Scientist: The target is a colicin D immunity protein domain-containing protein, with this sequence: MFEKIMNYIKEFLEDTPKDIYEFSIILEDALVDDYDEMHNEQPKATEILADETPDICASAEPGMKPDEIEDFKRKLKIEYDKAMKAVV

The starting design is an antibody Fv: VH: QVQLVQSGAEVKKPGSSVKVSCKASGYRFKYKSISWVRQAPGQGLEYLGIIFPKYGDTNYNEKFKGRVTITADKSTSTAYMELSSLRSEDTAVYYCARGQHSGRSKGYDFDVWGQGTMVTVSS VL: DVVMTQSPLSLPVTLGQPASISCRSSQSVVNSYGLTYLYWFQQRPGQSPRRLIYKSLNEDSGVPDRFSGSGSGTDFTLKISRVEAEDVGVYYCMQSLTSPPTFGQGTKLEIK

Computed backbone of the complex, before any changes:
Amino acid sequence: MFEKIMNYIKEFLEDTPKDIYEFSIILEDALVDDYDEMHNEQPKATEILADETPDICASAEPGMKPDEIEDFKRKLKIEYDKAMKAVV
Amino acid sequence: QVQLVQSGAEVKKPGSSVKVSCKASGYRFKYKSISWVRQAPGQGLEYLGIIFPKYGDTNYNEKFKGRVTITADKSTSTAYMELSSLRSEDTAVYYCARGQHSGRSKGYDFDVWGQGTMVTVSS
Amino acid sequence: DVVMTQSPLSLPVTLGQPASISCRSSQSVVNSYGLTYLYWFQQRPGQSPRRLIYKSLNEDSGVPDRFSGSGSGTDFTLKISRVEAEDVGVYYCMQSLTSPPTFGQGTKLEIK
Repeated sequence: MFEKIMNYIKEFLEDTPKDIYEFSIILEDALVDDYDEMHNEQPKATEILADETPDICASAEPGMKPDEIEDFKRKLKIEYDKAMKAVV
Repeated sequence: QVQLVQSGAEVKKPGSSVKVSCKASGYRFKYKSISWVRQAPGQGLEYLGIIFPKYGDTNYNEKFKGRVTITADKSTSTAYMELSSLRSEDTAVYYCARGQHSGRSKGYDFDVWGQGTMVTVSS
Repeated sequence: DVVMTQSPLSLPVTLGQPASISCRSSQSVVNSYGLTYLYWFQQRPGQSPRRLIYKSLNEDSGVPDRFSGSGSGTDFTLKISRVEAEDVGVYYCMQSLTSPPTFGQGTKLEIK
């Protein structure tokens, strides 16, 4: 589960769709509903990822402008990189 | 599995208060709203209010403002609804229901419901 | 408050026949992004409500294919293509675009 979610984030950052709203819903819901499974696999990395990332996802709306999308990606990459450093 | 389990039935006298609990499991409690909805016998559904557990912010149906208080305890993953100055018209089944994160605006999706708590107000 | 008006309020249906429930809102339930904040709930006798349809057209997981939602703006319809015995209960529409969320009066579906 943890690796699946991290790959999902990585693919988004590498090839971002024009509309990020659906991605934000899927990622937020996974971090809320699948947290325990992810935490069993990677305790520290999951705690780090799930701290700020749900709020980042919640800020997304349909039809965001390009500069808003780049800001979203920048925030998400910070959390992705922090979580990757804590993987064991 | 996402689940909301409510406290048991209550029999109350007019003028008293009732506090119903709603224990959540199977998800990260602080990231989803909890709403309270009631149903009088043989009647439809009526919204009471909502809490967003992360920061504890609430919104109440104006009809019940001043009589309803909704709280949450993140350490036990439990939401509470307290209704004061009870009247016979408050006899109903009270439900808790899960909704969306506050950052998504609204939060009134009600995707998972508790089993309900019967509150009977009689003299 | 946004008034939600359902019709019919009582709906006797023969097993295997289609059923249609109408819901009308006193104002639009569509936001500036085109998202529709209309929901359908089923309440079987003696049970809690269950979400069937969220945001007008989206079926919840585990909801049979025979249920579908349609409509736009202020006029919405829940359809059951072939009614089964387990479909007995009360059906509610709800809007959540404008606070407070408000429900329709309910439509009692029963087998005749």

How does it sit?

Colleague: Every structure and outcome here is a prediction, not a measurement. Binder residues carry HC or LC, for heavy or light chain, and are numbered sequentially along each chain.

The Fv covers an acidic, largely helical surface. HC Lys32, Lys54, Arg98 and Arg104 form salt bridges with target Asp29, Asp55, Asp33 and Glu28, respectively. The first HC loop surrounds target Val32, while LC Tyr33 and Leu35 meet target Pro62.

Scientist: Does the HC Tyr27Arg, His101Tyr and Arg104Leu variant show enhanced affinity over the start?

Colleague: No, predicted affinity is greatly diminished. Originally, HC Tyr27 touches target Val32, HC His101 hydrogen-bonds to target Asp55, and HC Arg104 pairs with target Glu28. Leucine cannot keep that salt bridge, but the variant cannot be placed reliably, so its contacts are unknown.

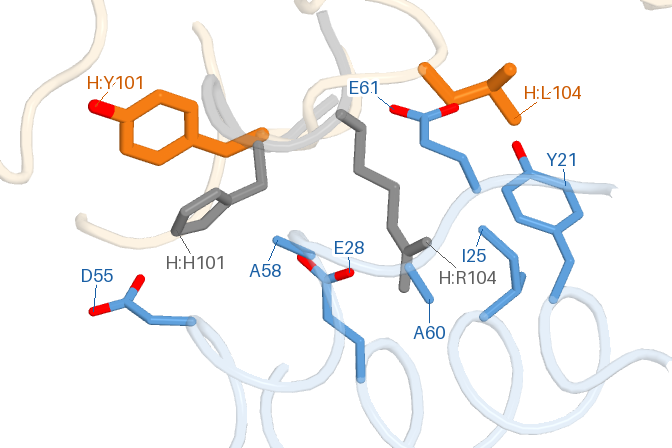
HC Arg104Leu and His101Tyr overlaid on the earlier pose near target Glu28 and Asp55, with old side chains gray, new ones orange and target residues blue. Each close-up shows one of several predicted models, with close polar atoms joined by dashes; some don't hold up in repeat predictions, and the text doesn't count them.

Scientist: What is the expected affinity change for HC Lys54Tyr, Arg98Leu and His101Gln?

Colleague: A large decrease, with no dependable pose. The design removes the positive partners of target Asp55 and Asp33 and replaces the histidine bonded to Asp55. Losing charge plausibly hurts against this acidic surface.

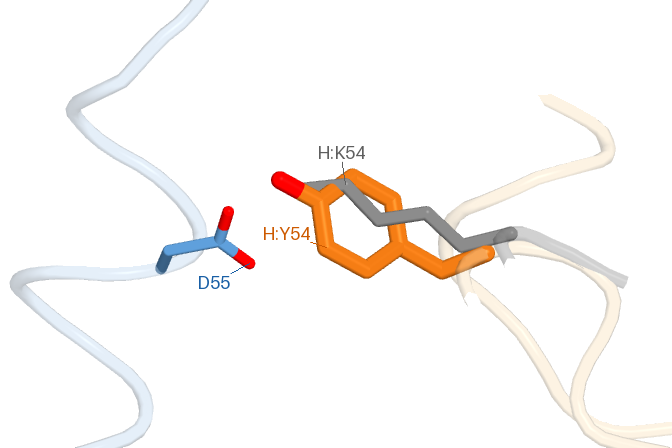
HC Lys54Tyr overlaid on the earlier pose beside target Asp55.

Scientist: Do HC Tyr31Phe and Lys106Arg strengthen the binder's hold?

Colleague: Yes, they greatly strengthen predicted binding, making this the running best. HC Phe31 sheds a hydroxyl but keeps tyrosine's nonpolar contacts with target Val32 and Pro54. Neither residue at HC 106 makes steady contact, and HC Arg104 loses its hydrogen bond to the target Ser24 backbone. The contacts don't explain the gain.

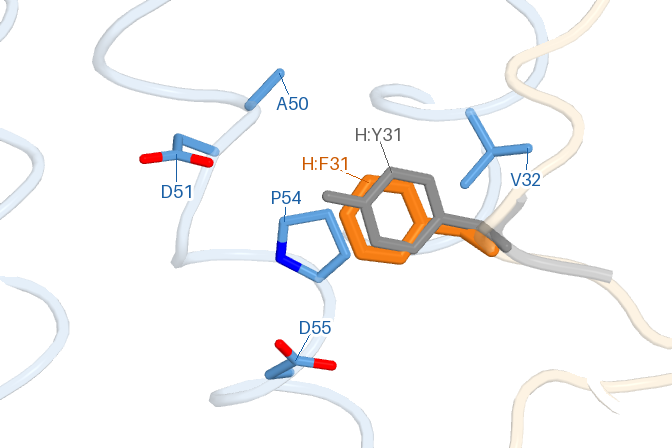
HC Tyr31Phe beside target Val32 and Pro54.

Scientist: Is the HC His101Tyr and LC Tyr33Glu variant predicted to bind more strongly?

Colleague: No, it appears to bind far more weakly, in a different modelled pose. HC 101 trades target Glu28 and Asp55 for Val32, and LC 33 leaves target Pro62 for Pro43. A bulkier ring or an added negative charge could upset the original fit.

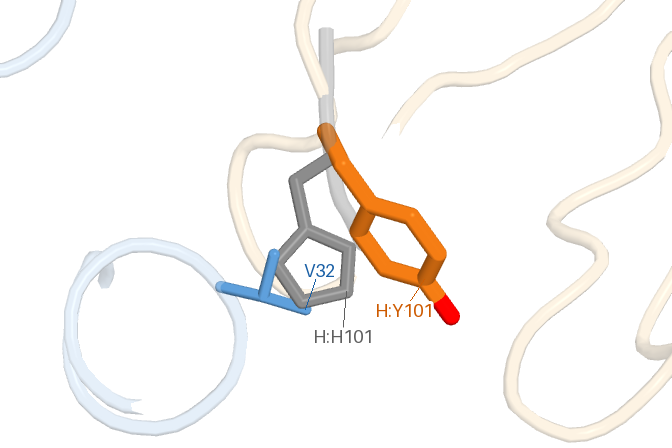
HC His101Tyr near target Val32, with the old binder overlaid on the new pose.

Scientist: Do HC Tyr27Ile, Arg28Ser and Arg104Tyr enhance affinity over the running best?

Colleague: No, computed affinity is sharply diminished, and the placement is uncertain. In the running best, HC Arg104 only grazes target Glu61, but HC Tyr27 and Arg28 both lie against target Val32. That arginine also reaches target Tyr35 and the Ala50 backbone, probably too far for serine.

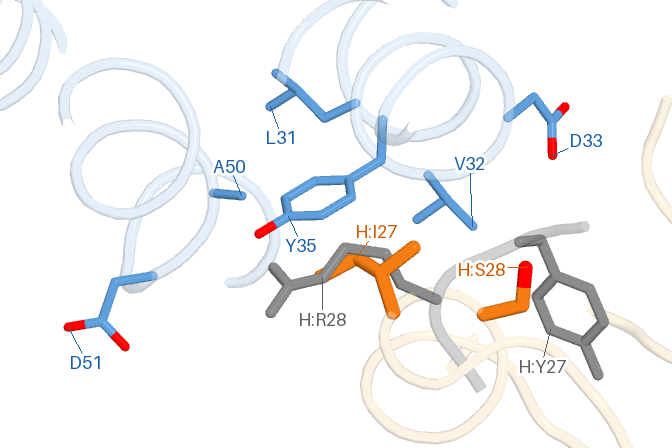
HC Arg28Ser and Tyr27Ile near target Val32, Tyr35 and Ala50.

Scientist: What change is expected from HC Phe31Lys and Tyr55Thr?

Colleague: A large decrease in predicted affinity, without a trustworthy pose. HC Tyr55 only brushes target Asp55, whereas HC Phe31 covers target Val32 and Pro54. Lysine may suit that nonpolar patch poorly, even on an acidic target.

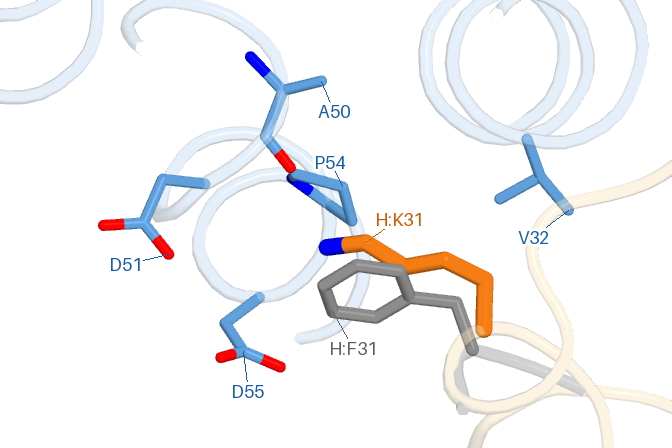
HC Phe31Lys overlaid on the earlier pose near target Val32 and Pro54.

Scientist: Do HC Tyr27Val and Arg28Trp strengthen the hold?

Colleague: No, modelled binding gets much weaker, and no clear pose emerges. Both original residues contact target Val32. Valine offers less surface than tyrosine, and tryptophan may be unable to reproduce arginine's hydrogen bond to the target Ala50 backbone.

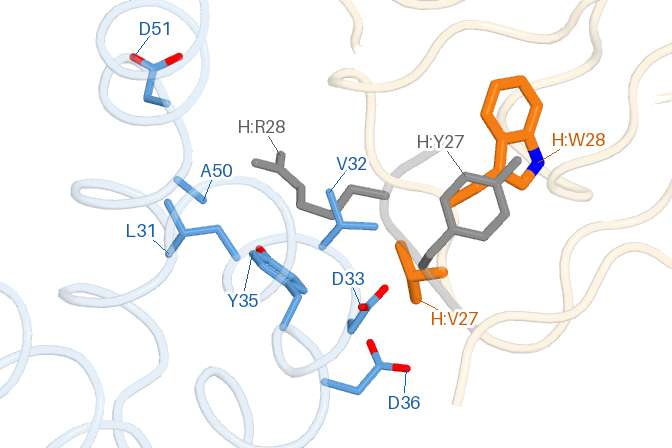
HC Arg28Trp and Tyr27Val near target Val32, Tyr35 and Ala50.

Scientist: Is the HC Tyr55Gln and Gln100Ala design predicted to bind more strongly?

Colleague: Yes, it appears to, and it becomes the running best. Their faint contacts with target Asp55 and Asp29, respectively, disappear. Meanwhile HC His101 settles against target Asp55 and Ala58, and HC Arg104 regains its bond to the target Ser24 backbone, so the benefit may be indirect.

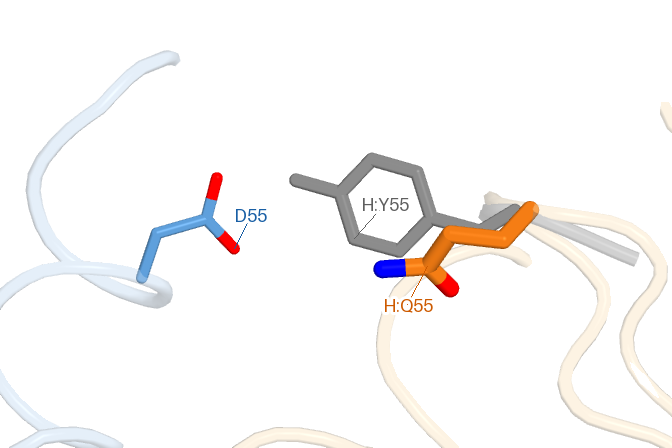
HC Tyr55Gln beside target Asp55.

Scientist: Do HC Arg28Met, Phe31Tyr and Arg104Phe enhance affinity?

Colleague: No, predicted affinity is greatly diminished. HC Met28 still touches target Val32 and Tyr35 but loses the Ala50 hydrogen bond, while HC Tyr31 adds one to the target Asp51 backbone. HC Phe104 exchanges arginine's hydrogen bonds and salt bridge for contact with target Tyr21, Glu61 and Pro62. HC Arg106 picks up target Glu28, apparently without making up the losses.

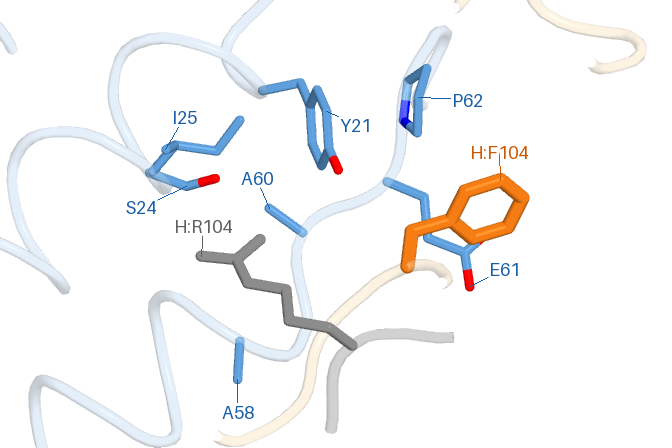
HC Arg104Phe near target Tyr21, Glu61 and Pro62.

Scientist: What is the expected affinity change for HC Arg104Pro and LC Glu59Pro?

Colleague: None to speak of, so the running best stays. HC Pro104 rests against target Ser59, giving up arginine's polar network, and LC 59 has no steady contact either way. HC Arg106 again pairs with target Glu28, which may compensate here.

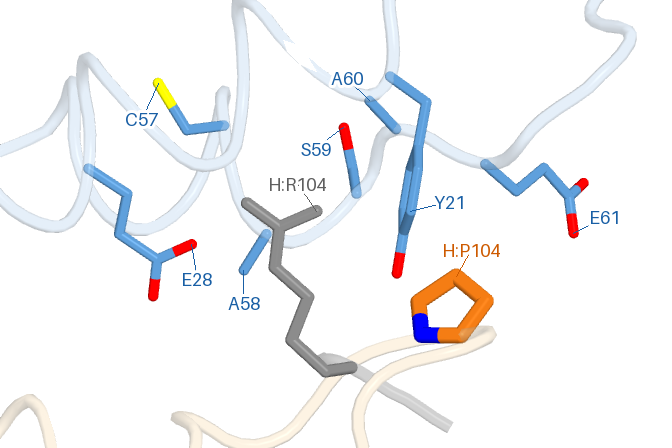
HC Arg104Pro near target Glu28 and Ser59.

Scientist: Do HC Arg28Met, Phe31Tyr and His101Ser strengthen binding?

Colleague: No, computed binding gets much weaker. HC Met28 loses the hydrogen bonds to target Val32 and Ala50, although HC Tyr31 now bonds to the latter's backbone. HC Ser101 leaves target Asp55 and Ala58 to hydrogen-bond with Glu28. Any of these substitutions could contribute.

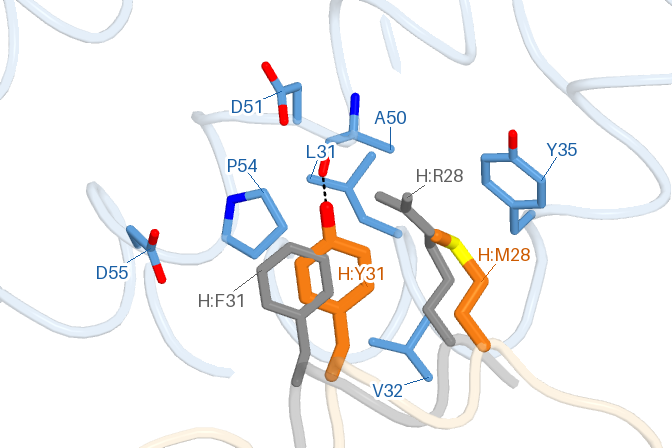
HC Phe31Tyr and Arg28Met near target Val32, Tyr35 and Ala50.

Scientist: Is HC Ala100Gln with HC Arg104Pro and LC Glu59Pro predicted to bind more strongly?

Colleague: Yes, it appears to, and this is the new running best. HC Pro104 trades arginine's network for target Ser59 and Glu61, and HC Ser105 gains target Tyr21 and Glu61. HC Arg106 holds target Glu28. The prolines alone made little difference, so restoring HC Gln100 is what helps in this setting. It only skims target Ile25, where alanine made no steady contact, suggesting an effect on loop shape.

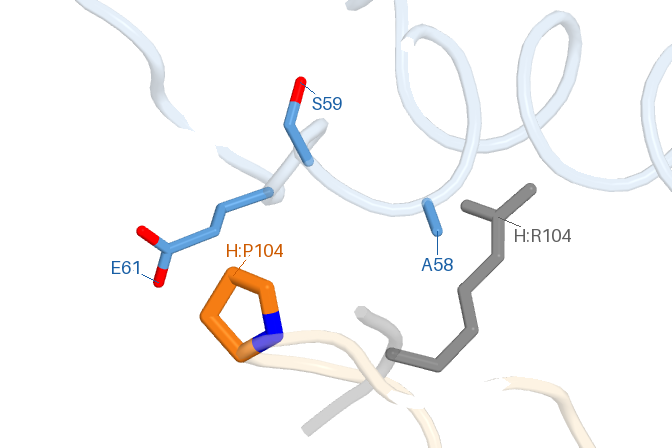
HC Arg104Pro near target Ser59 and Glu61, with the old binder overlaid on the new pose.

Scientist: Do HC Arg28Glu and LC Tyr33Arg enhance affinity?

Colleague: No, modelled affinity is sharply diminished, and the pose is unresolved. Glutamate cannot donate HC Arg28's hydrogen bond to target Ala50 and may be repelled by the acidic surface. The design also loses the LC Tyr33 ring, which lies against target Glu61 and Pro62.

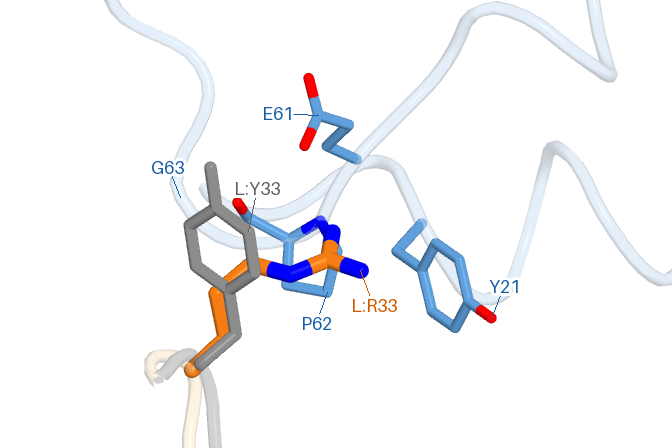
LC Tyr33Arg overlaid on the earlier pose near target Glu61 and Pro62.

Scientist: What change is expected from HC Gly26Ser, Gly103Ala and Arg106Ser?

Colleague: A large decrease in predicted affinity. The glycines and their replacements make little or no contact. HC Arg106, however, pairs with target Glu28 and hydrogen-bonds to target Ser24 and the Cys57 and Ala60 backbones, while serine merely brushes target Tyr21. HC Pro104 and Ser105 lose contacts too. The missing arginine probably matters, though replacing glycines may also strain the loops.

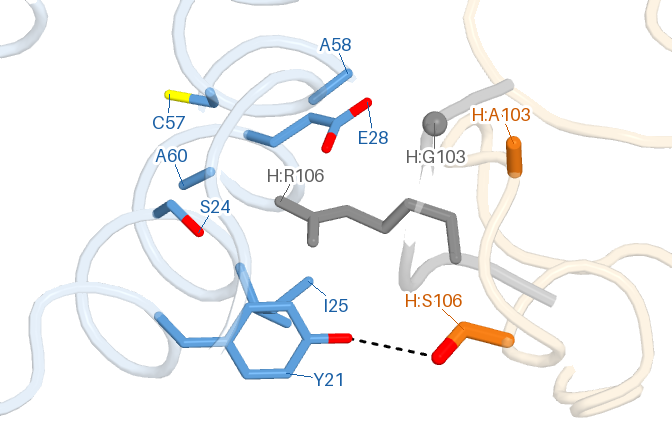
HC Arg106Ser and Gly103Ala near target Ser24, Glu28 and Ala58.

Scientist: Do HC Lys30Ser and LC Leu35His strengthen the hold?

Colleague: No, predicted binding gets much weaker. HC 30 loses its charge and a glancing contact with target Asp51. LC His35 keeps leucine's partners, target Tyr21 and Pro62, but LC Tyr33 no longer rests on target Glu61. Histidine may be too polar here, though these small shifts don't fully explain the drop.

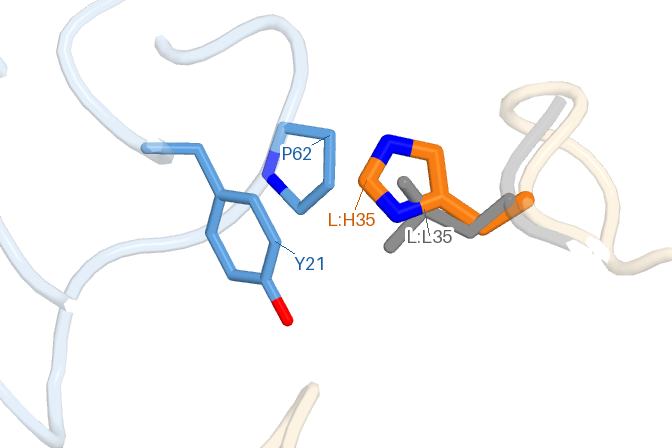
LC Leu35His beside target Tyr21 and Pro62.

Scientist: Which design ranks best overall?

Colleague: The one carrying HC Tyr31Phe, Tyr55Gln, Arg104Pro and Lys106Arg with LC Glu59Pro, and with HC Gln100 as at the start. It is predicted to bind far more strongly than the starting design: VH: QVQLVQSGAEVKKPGSSVKVSCKASGYRFKFKSISWVRQAPGQGLEYLGIIFPKQGDTNYNEKFKGRVTITADKSTSTAYMELSSLRSEDTAVYYCARGQHSGPSRGYDFDVWGQGTMVTVSS VL: DVVMTQSPLSLPVTLGQPASISCRSSQSVVNSYGLTYLYWFQQRPGQSPRRLIYKSLNPDSGVPDRFSGSGSGTDFTLKISRVEAEDVGVYYCMQSLTSPPTFGQGTKLEIK

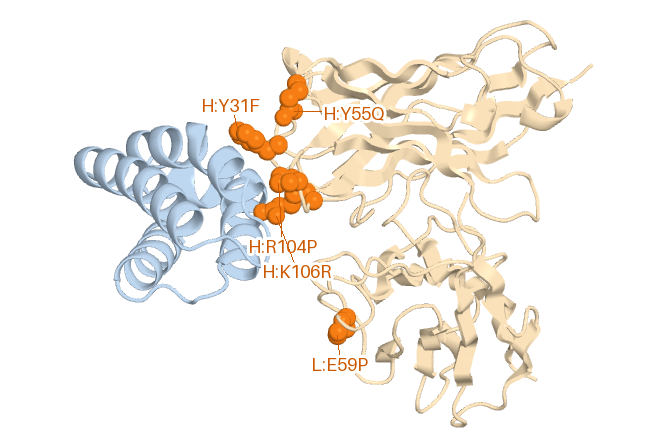
The final complex, with the target pale blue, the binder pale orange and side chains that differ from the start as orange spheres.

Scientist: What does this target want from a binder?

Colleague: The predictions favor positive side chains at HC 32, 54, 98 and 106, facing target Asp29, Asp55, Asp33 and Glu28, with HC His101 also bonding to target Asp55. Around target Val32, they favor aromatic HC Tyr27 and Phe31 beside the long, hydrogen-bonding HC Arg28. LC Tyr33 and Leu35 supply nonpolar surface for target Pro62. Proline suits HC 104 in a design with HC Gln100 and Arg106.

They disfavor removing the acids' positive partners, charging the nonpolar contacts, and replacing HC Arg28 or His101. Those substitutions came in groups, so each individual preference remains an inference.